# Mutational analysis of an antibody Fv against a Thoeris anti-defense 2-like protein

The target is a Thoeris anti-defense 2-like domain-containing protein.

Target sequence: MHINEAVKQALEVGGEIYRESAKLDCSDIYATIKPTNSYDTCILIVKAKKRNKRSSRNWNPTADDLIADDWQVIKE

Starting Fv, with heavy chain (HC) and light chain (LC) each numbered sequentially: VH: QVQLQESGAEVMKPGASVKISCKATGYTSSTLDIEWVKQRPGHGLEWIGEIDIKDGDTYYNEKFKGKATFTADTSSNTAYMQLSSLTSEDSAVYYCARPTALRKYWGQGTTLTVSS VL: DIELTQSPATLSVTPGDSVSLSCRASQSVGFDFHWYQQKSHESPRLLIKYASVLLSGIPSRFSGSGSGTDFTLSINSVETEDFGMYFCQQTRGDTDTFGGGTKLEIK

Predicted structure:
Amino acid sequence: MHINEAVKQALEVGGEIYRESAKLDCSDIYATIKPTNSYDTCILIVKAKKRNKRSSRNWNPTADDLIADDWQVIKE
Amino acid sequence: QVQLQESGAEVMKPGASVKISCKATGYTSSTLDIEWVKQRPGHGLEWIGEIDIKDGDTYYNEKFKGKATFTADTSSNTAYMQLSSLTSEDSAVYYCARPTALRKYWGQGTTLTVSS
Amino acid sequence: DIELTQSPATLSVTPGDSVSLSCRASQSVGFDFHWYQQKSHESPRLLIKYASVLLSGIPSRFSGSGSGTDFTLSINSVETEDFGMYFCQQTRGDTDTFGGGTKLEIK
């Protein structure tokens, strides 16, 4: 799906979004985006270590991210 | 709905070992990370470590290495924590927890009492 | 290990009061910081992830702020259901750690 629909679905449940192309070889997702309407904007969550995820504020999409059609939603 | 069901309360003697189970139901994700947390009155919450049930990867708080051992049964989506060489300091409530993108699910807690 | 120090140990308030709970980390945790509520005889409940993100289903009177080493949980207009223990947690380090807790009790 495109990013606008993915963000809409994620906001409805408090979920996260990712690019299908952002999966690693083992179906691991190395980065997800948590959409917000706060001053934090969208939160980037990366798998920085084998077990620990790291978060940062102000995720900034690339042009490819904005036009992509491979966005997926994590609803759980 | 994701639900975590722990095994029942245990009363054990010093020096024994105990195995606490945590069964996950309502699971649909390709990964199933289970965390273990100890709670004693006056000592708050302590993270013991975690296991991914699907691949068996484990991570331990250094404080609990040699005390706690994690295992899993992938076919039943059940995580286990074995506590060895029990002392009175091991008397606590033990929780399993499942973090997800939306929330964190918790087991009901397993009360362990170690007494002579 | 990253040590978390919560203050105060106890807050005694009347329903309708607004309160702030403090948690300080011994070294920076960025935004990898979370707040939990625990009522008597219940499992912990995650309220806030990543310092400020309120979970779905948590009342909007709860809010979180801070980054790095100093974090605050705020409750606007405390309700009777809010009394209980509040714990902070960090997930930045290799070992997760929790604060010692703040007891929110009726005055």
């Amino acid at each position: 799906m495109h990013i606008n629909e993915a963000v809409k679905q994620a906001l409805e449940v408090g979920g996260e979004i990712y690019r299908e192309s952002a999966k690693l070889d083992c179906s691991d997702i190395y980065a997800t985006i948590k959409p917000t309407n706060s001053y934090d904007t969208c939160i980037l969550i990366v798998k920085a270590k084998k077990r620990n995820k790291r978060s940062s504020r102000n995720w900034n999409p690339t042009a490819d991210d904005l036009i992509a059609d491979d966005w997926q939603v994590i609803k759980e | 709905q994701v639900q975590l069901q722990e095994s029942g309360a245990e009363v054990m003697k010093p020096g024994a070992s105990v195995k606490i189970s945590c069964k996950a139901t309502g699971y649909t994700s390709s990964t199933l990370d289970i965390e273990w947390v100890k709670q004693r009155p006056g000592h708050g919450l302590e993270w013991i470590g975690e296991i991914d049930i699907k691949d068996g990867d484990t991570y331990y708080n250094e404080k609990f290495k040699g005390k706690a051992t994690f295992t899993a049964d992938t076919s039943s989506n059940t995580a286990y924590m074995q506590l060895s060489s029990l002392t009175s300091e091991d008397s606590a409530v033990y929780y399993c927890a499942r973090p997800t993108a939306l929330r964190k699910y918790w087991g009901q807690g397993t009360t362990l009492t170690v007494s002579s | 290990d990253i040590e978390l120090t919560q203050s105060p140990a106890t807050l005694s308030v009347t329903p309708g009061d607004s309160v702030s709970l403090s948690c300080r980390a011994s070294q920076s945790v960025g935004f990898d910081f979370h707040w939990y509520q625990q009522k008597s005889h219940e499992s912990p409940r995650l309220l806030i992830k990543y310092a400020s993100v309120l979970l779905s289903g948590i009342p909007s009177r709860f809010s979180g702020s801070g980054s790095g080493t100093d974090f605050t949980l705020s409750i606007n207009s405390v309700e009777t259901e809010d009394f209980g223990m509040y714990f902070c947690q960090q997930t930045r380090g290799d070992t997760d750690t929790f604060g010692g807790g703040t007891k929110l009790e009726i005055k």

All structures and binding changes are computed predictions, and none is confirmed by experiment.

## 1. CDR-L3

Predicted binding after LC Arg92 to His remains comparable. Arginine packs against target Arg54, bringing like charges together. Histidine keeps the packing without that repulsion and forms a backbone hydrogen bond, so the contacts do not explain the lack of gain. The starting design remains the current lead.

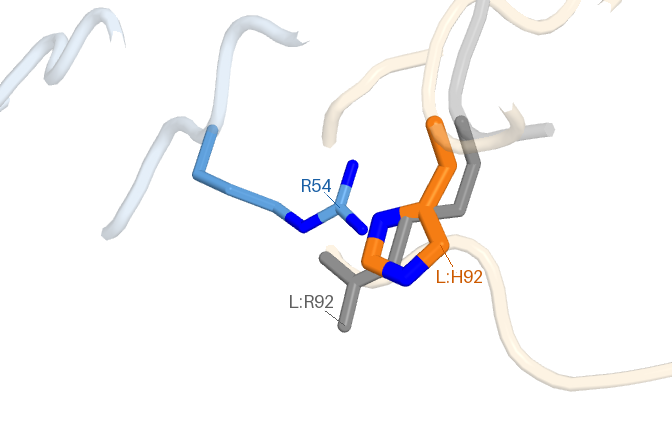
LC Arg92 to His beside target Arg54, with the old side chain gray, the new one orange and the target blue. The close-ups each come from a single predicted structure, whose polar contacts are dashed; a bond that most other predictions lack is treated as absent in the text.

## 2. CDR-L3

LC Gly93 to Glu is predicted to strengthen binding. Glutamate retains glycine's backbone hydrogen bond to target Asn52 and adds salt bridges to target Lys49 and Arg54. Elsewhere, HC Glu35 gains a bridge to target Arg51, while HC Asp57 and LC Asp94 lose theirs to target Lys50 and Lys49, respectively. A carboxylate between basic side chains likely accounts for the net gain. This mutant becomes the current lead.

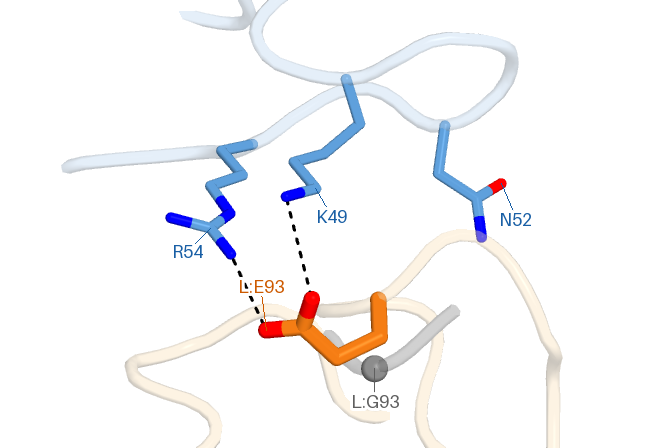
LC Gly93 to Glu with target Lys49, Asn52 and Arg54.

## 3. CDR-H2, H3 and L1

For HC Tyr59 to Asp, HC Leu102 to Tyr and LC Phe31 to Ala, computed binding is far lower. In the current lead, HC Tyr59 lies against target Lys50 and Arg51, HC Leu102 against a patch including target Val13 and Lys75, and LC Phe31 against target Arg57. The mutant cannot be placed reliably. Losing aromatic rings, which pack well against basic side chains, may contribute.

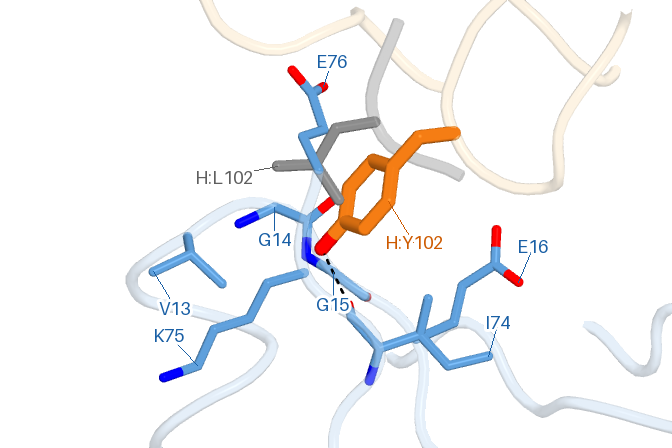
HC Leu102 to Tyr with target Val13, Glu16, Lys75 and Glu76.

## 4. CDR-L2

Combining LC Tyr50 to Asp, Ala51 to Asp and Ser52 to Glu is expected to impair binding severely. Beforehand, LC Tyr50 covers target Ile45 and Ser55, LC Ala51 grazes target Arg57, and LC Ser52 hydrogen-bonds to target Asp40 and Arg57. No dependable complex emerges. The acidic cluster plausibly suits neither the target's hydrophobic Ile45 nor its negative Asp40.

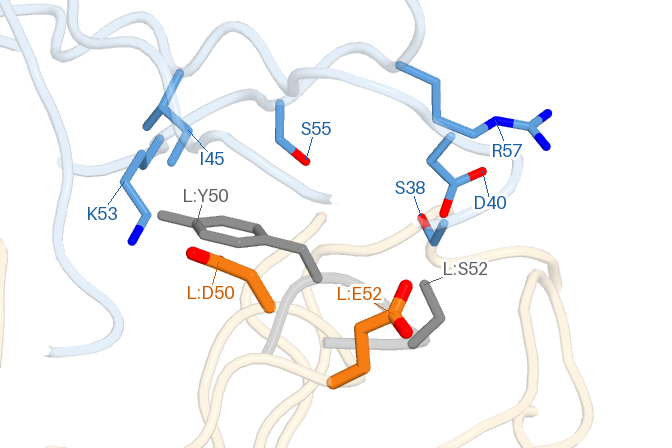
LC Tyr50 to Asp and Ser52 to Glu with target Asp40, Ile45 and Arg57.

## 5. CDR-H1, H2, L1 and L2

The prediction for HC Ser30 to Asp, HC Glu50 to Met, LC Phe31 to Tyr and LC Ser56 to Val is a large loss in affinity. Both serines make only marginal contact in the current lead, and LC Phe31 rests on target Arg57. The new geometry is uncertain, but methionine cannot preserve the salt bridge from HC Glu50 to target Arg51, which is one possible cause.

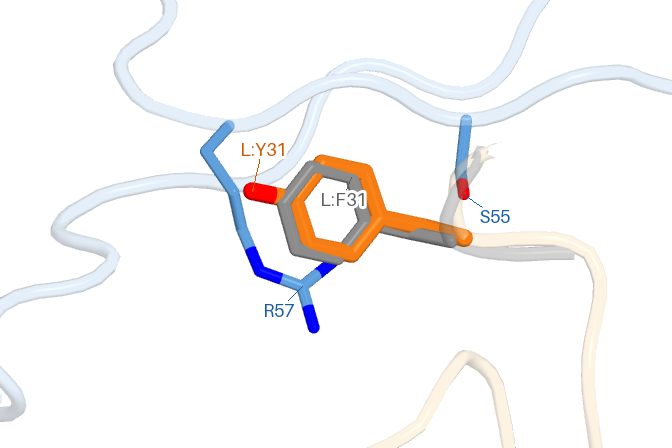
LC Phe31 to Tyr, overlaid on the current lead's pose, with target Ser55 and Arg57.

## 6. CDR-H3, L2 and L3

Modelled binding after HC Ala101 to Pro, LC Leu55 to Ile and LC Glu93 to Gly deteriorates sharply. Proline packs against target Glu16 and Ile74 but loses alanine's backbone hydrogen bond to target Glu76. Glycine gives up the bridges to target Lys49 and Arg54, and LC position 55 has no stable contact either way. A new bridge from LC Lys49 to target Glu16 evidently does not compensate.

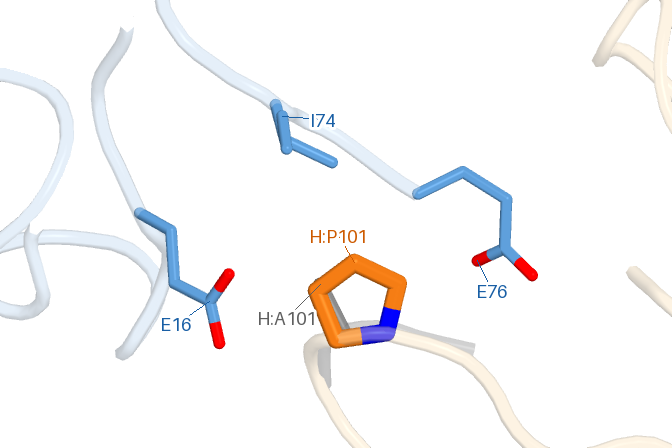
HC Ala101 to Pro with target Glu16, Ile74 and Glu76.

## 7. CDR-H2, L1 and L3

HC Tyr59 to Leu, together with LC Phe31 to Leu, Glu93 to Lys and Asp94 to Glu, greatly weakens predicted binding. The mutant has no credible binding mode. Besides removing aromatic rings, it reverses the charge facing target Lys49 and Arg54. Lengthening LC Asp94 may also disturb its hydrogen bonds to the target backbone at Lys50, Arg51 and Asn52.

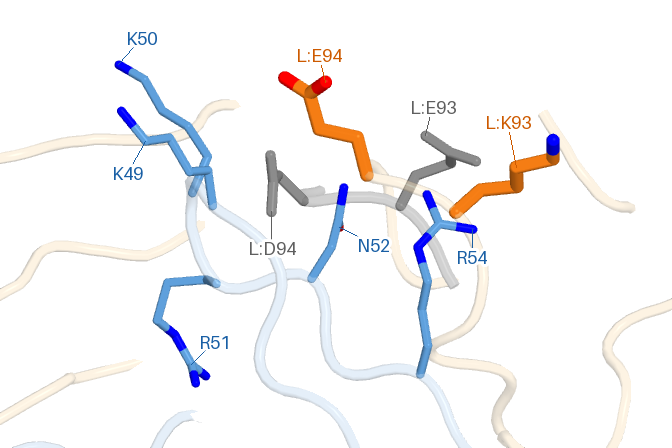
LC Glu93 to Lys and Asp94 to Glu with target Lys49 through Asn52 and Arg54.

## 8. CDR-H3, L1, L2 and L3

For HC Ala101 to Tyr with LC Phe31 to His, Val53 to Thr and Glu93 to Gly, predicted binding is much lower. The original residues engage the target at Glu16, Arg57, Lys34 and the Lys49/Arg54 pair, respectively. The new contacts are unresolved, although losing the LC Glu93 carboxylate probably plays a part.

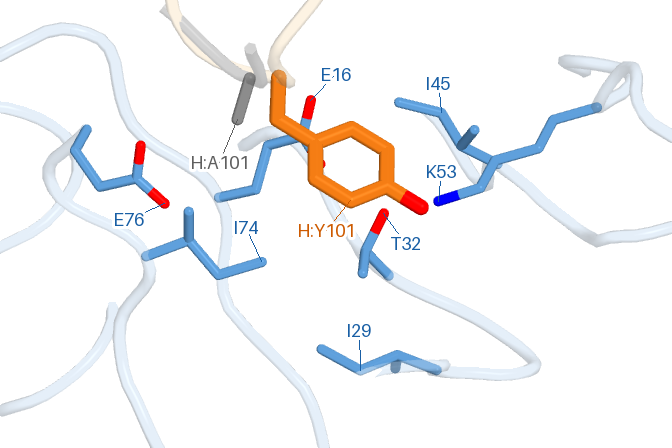
HC Ala101 to Tyr, overlaid on the current lead's pose, with target Glu16, Ile29 and Ile74.

## 9. CDR-H3 and L3

Combining HC Ala101 to His, HC Leu102 to Ile and LC Arg92 to His is expected to improve binding. HC His101 keeps the backbone bond to target Glu76, adds a hydrogen bond to target Glu16 and reaches target Ile74. HC Ile102 preserves leucine's packing and extends it to target Gly15. LC His92 replaces repulsion from target Arg54 with a hydrogen bond.

Because the LC mutation alone is neutral in the starting design, the HC pair is the likelier source of the gain, though the background differs. All three carry forward in the current lead.

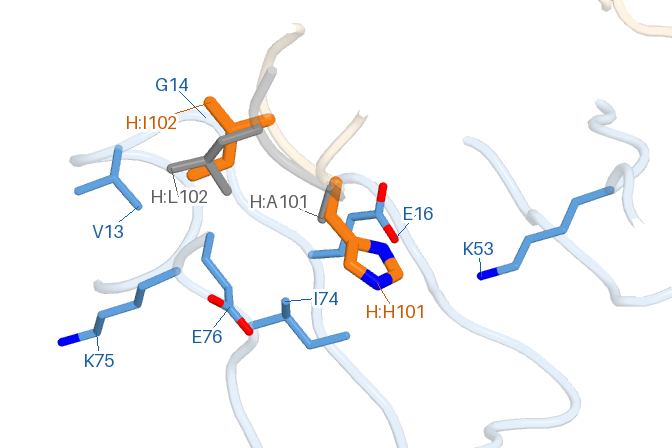
HC Ala101 to His and Leu102 to Ile with target Val13, Glu16, Ile74 and Glu76.

## 10. CDR-H1, H2, L2 and LC framework

The prediction for HC Ser30 to Asn, HC Asp55 to Glu, LC Lys49 to Arg and LC Val53 to Ile is a gain in affinity. HC Asn30 packs against target Ser27, which serine only brushes. LC Ile53 keeps valine's contact with target Lys34 and also reaches target Ile43. Framework LC Arg49 forms a salt bridge to target Glu16, where lysine had no stable contact.

HC His101 loses its hydrogen bond to target Glu16 but gains packing on target Ile29. HC Thr28 and Ser29 lose bonds to target Glu76, and the previously unengaged HC position 55 brings its negative charge near target Asp25. The added packing and bridge presumably outweigh these costs, and the mutant becomes the current lead.

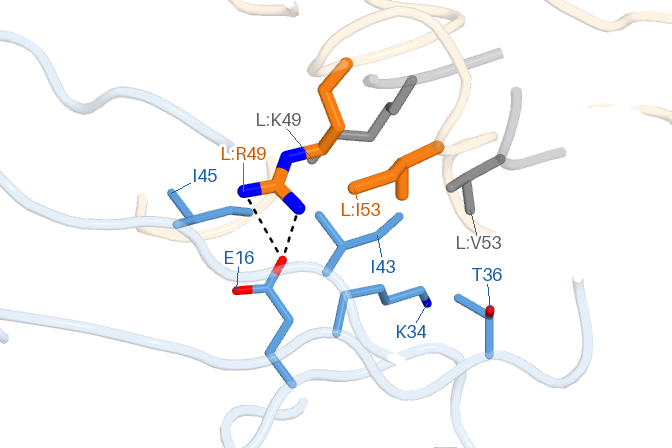
LC Lys49 to Arg and Val53 to Ile with target Glu16, Lys34 and Ile43.

## 11. CDR-L1, L2 and L3

Computed binding after LC Phe31 to Ala, Tyr50 to Asp and Asp96 to Asn deteriorates greatly. The mutations remove the rings lying on target Arg57 and Ile45 and neutralize a salt-bridge partner of target Arg51. Any of these losses could matter, and no trustworthy structure separates them.

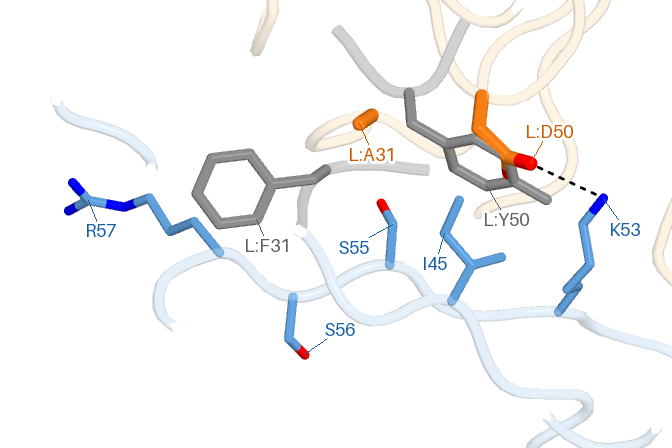
LC Phe31 to Ala and Tyr50 to Asp with target Ile45, Ser55 and Arg57.

## 12. CDR-H3

HC His101 to Pro weakens predicted binding. Histidine hydrogen-bonds to the backbone of target Ser27 and packs against target Ile29 and Ile74, whereas proline only skims the surface. LC Asp94 also loses contacts with target Lys50 and Asn52. The position appears to benefit from histidine's reach and polar ring.

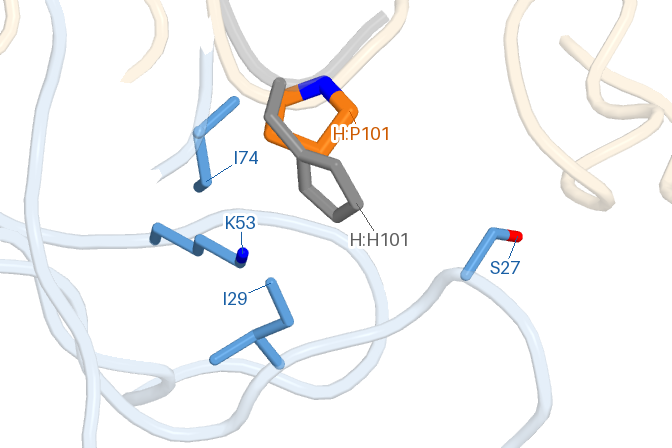
HC His101 to Pro with target Ser27, Ile29 and Ile74.

## 13. CDR-H3, L2 and L3

For HC Arg103 to Ile with LC Tyr50 to Asp, Ser52 to Gly and Asp96 to Glu, modelled binding is far lower. The mutant's placement is unreliable. Isoleucine cannot keep arginine's bridge to target Glu76, aspartate lacks the ring covering target Ile45, and glycine has no hydroxyl for target Arg57. Glutamate retains the charge that pairs with target Arg51 but may misposition it.

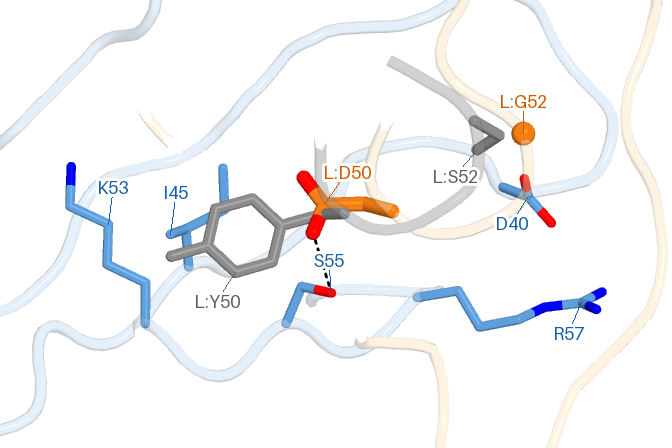
LC Tyr50 to Asp and Ser52 to Gly with target Asp40, Ile45 and Arg57.

## 14. CDR-H3, L2 and L3

Reverting HC His101 to Ala, HC Ile102 to Leu, LC Ile53 to Val and LC Glu93 to Gly is expected to impair binding severely. No convincing complex results. The loss plausibly combines reduced packing on target Ile29, Ile43 and Ile74 with the missing bridges to target Lys49 and Arg54.

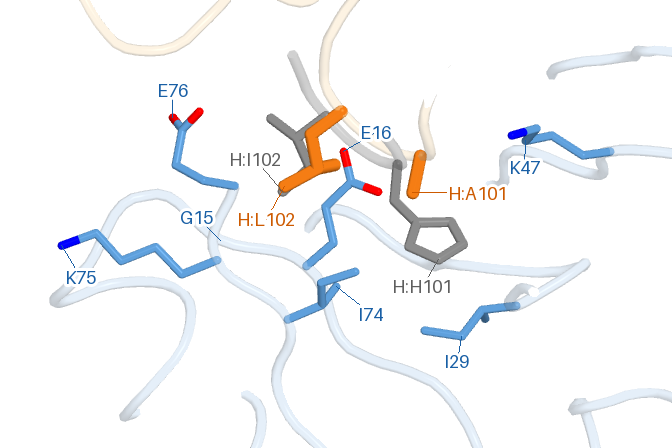
HC His101 to Ala and Ile102 to Leu with target Glu16, Ile29 and Ile74.

## 15. CDR-H1, L2 and L3

The prediction for HC Glu35 to Asp, LC Ser56 to His and LC His92 to Met is a large drop in affinity. With the new interface undefined, explanations are tentative. Aspartate may be too short to bridge to target Arg51, and methionine likely forfeits histidine's side-chain hydrogen bond to target Arg54. LC His56 adds bulk where serine grazes target Val13 and Glu76.

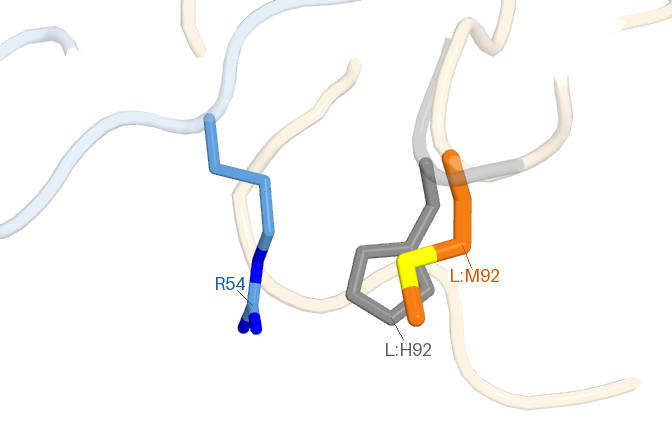
LC His92 to Met with target Arg54.

## 16. CDR-H3

Predicted binding after HC Ile102 to Pro deteriorates. Packing shifts from target Glu16 and Ile74 to target Glu76, and neighboring HC His101 loses contact with target Ile29. Proline's constrained backbone may reshape the loop while its ring offers less nonpolar surface.

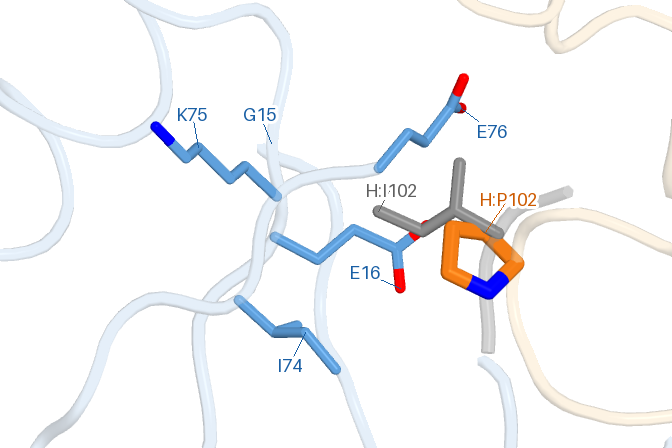
HC Ile102 to Pro with target Glu16, Ile74 and Glu76.

## 17. CDR-H1, H3 and L3

HC Asn30 to Ser, His101 to Pro and Arg103 to His, together with LC His92 to Asn, greatly weaken computed binding. HC position 30 shifts from target Ser27 to Cys26, and HC Pro101 retains only target Ile74. HC His103 touches target Glu76 without arginine's salt bridge, while LC Asn92 keeps just the backbone bond to target Arg54. HC Glu35 and LC Glu93 also lose their bridges, suggesting disruption across the interface.

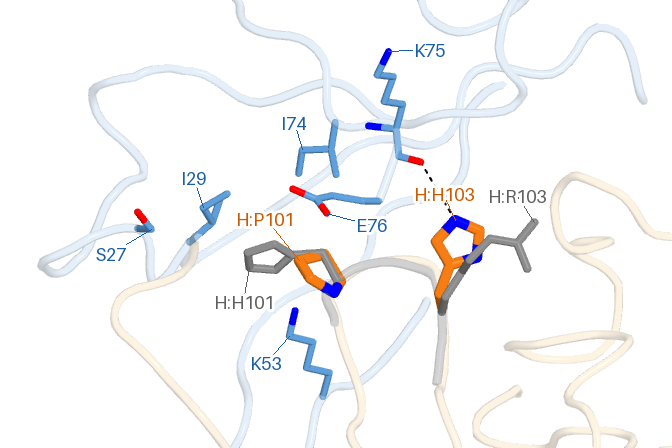
HC His101 to Pro and Arg103 to His with target Ser27, Ile29, Ile74 and Glu76.

## Final design and target preferences

Mutant 10 is the best design, with far stronger predicted binding than the start. It carries HC Ser30 to Asn, Asp55 to Glu, Ala101 to His and Leu102 to Ile, plus LC Lys49 to Arg, Val53 to Ile, Arg92 to His and Gly93 to Glu.

Final sequence: VH: QVQLQESGAEVMKPGASVKISCKATGYTSNTLDIEWVKQRPGHGLEWIGEIDIKEGDTYYNEKFKGKATFTADTSSNTAYMQLSSLTSEDSAVYYCARPTHIRKYWGQGTTLTVSS VL: DIELTQSPATLSVTPGDSVSLSCRASQSVGFDFHWYQQKSHESPRLLIRYASILLSGIPSRFSGSGSGTDFTLSINSVETEDFGMYFCQQTHEDTDTFGGGTKLEIK

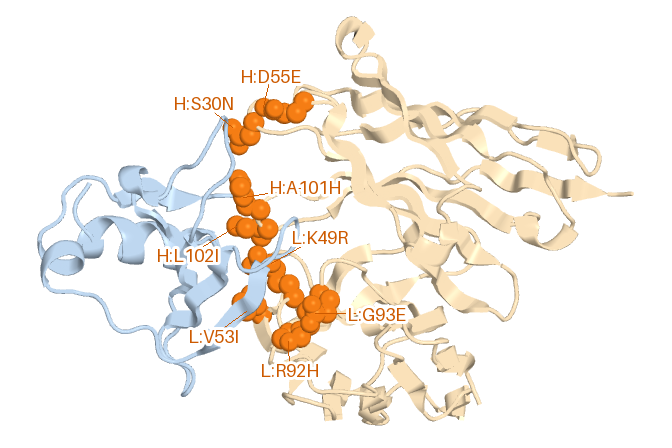
The final complex, with the target pale blue, the binder pale orange and side chains that differ from the start as orange spheres.

The predictions favor acidic side chains facing the target's basic segment from Lys49 through Arg54. LC Glu93 has the clearest individual support. HC Glu35, HC Glu50 and LC Asp96 pair with target Arg51, LC Asp32 pairs with target Arg54, and LC Asp94 holds the segment's backbone. Conversely, target Glu16 and Glu76 take basic partners, LC Arg49 and HC Arg103.

For packing, the models favor a polar ring at HC 101, branched nonpolar residues at HC 102 and LC 53, and aromatics at HC 59, LC 31 and LC 50. They disfavor proline at HC 101 or 102, each tested alone. Stripping the aromatics, making CDR-L2 acidic or altering the acids around target Arg51 also looks unfavorable, although that evidence comes only from combined mutations.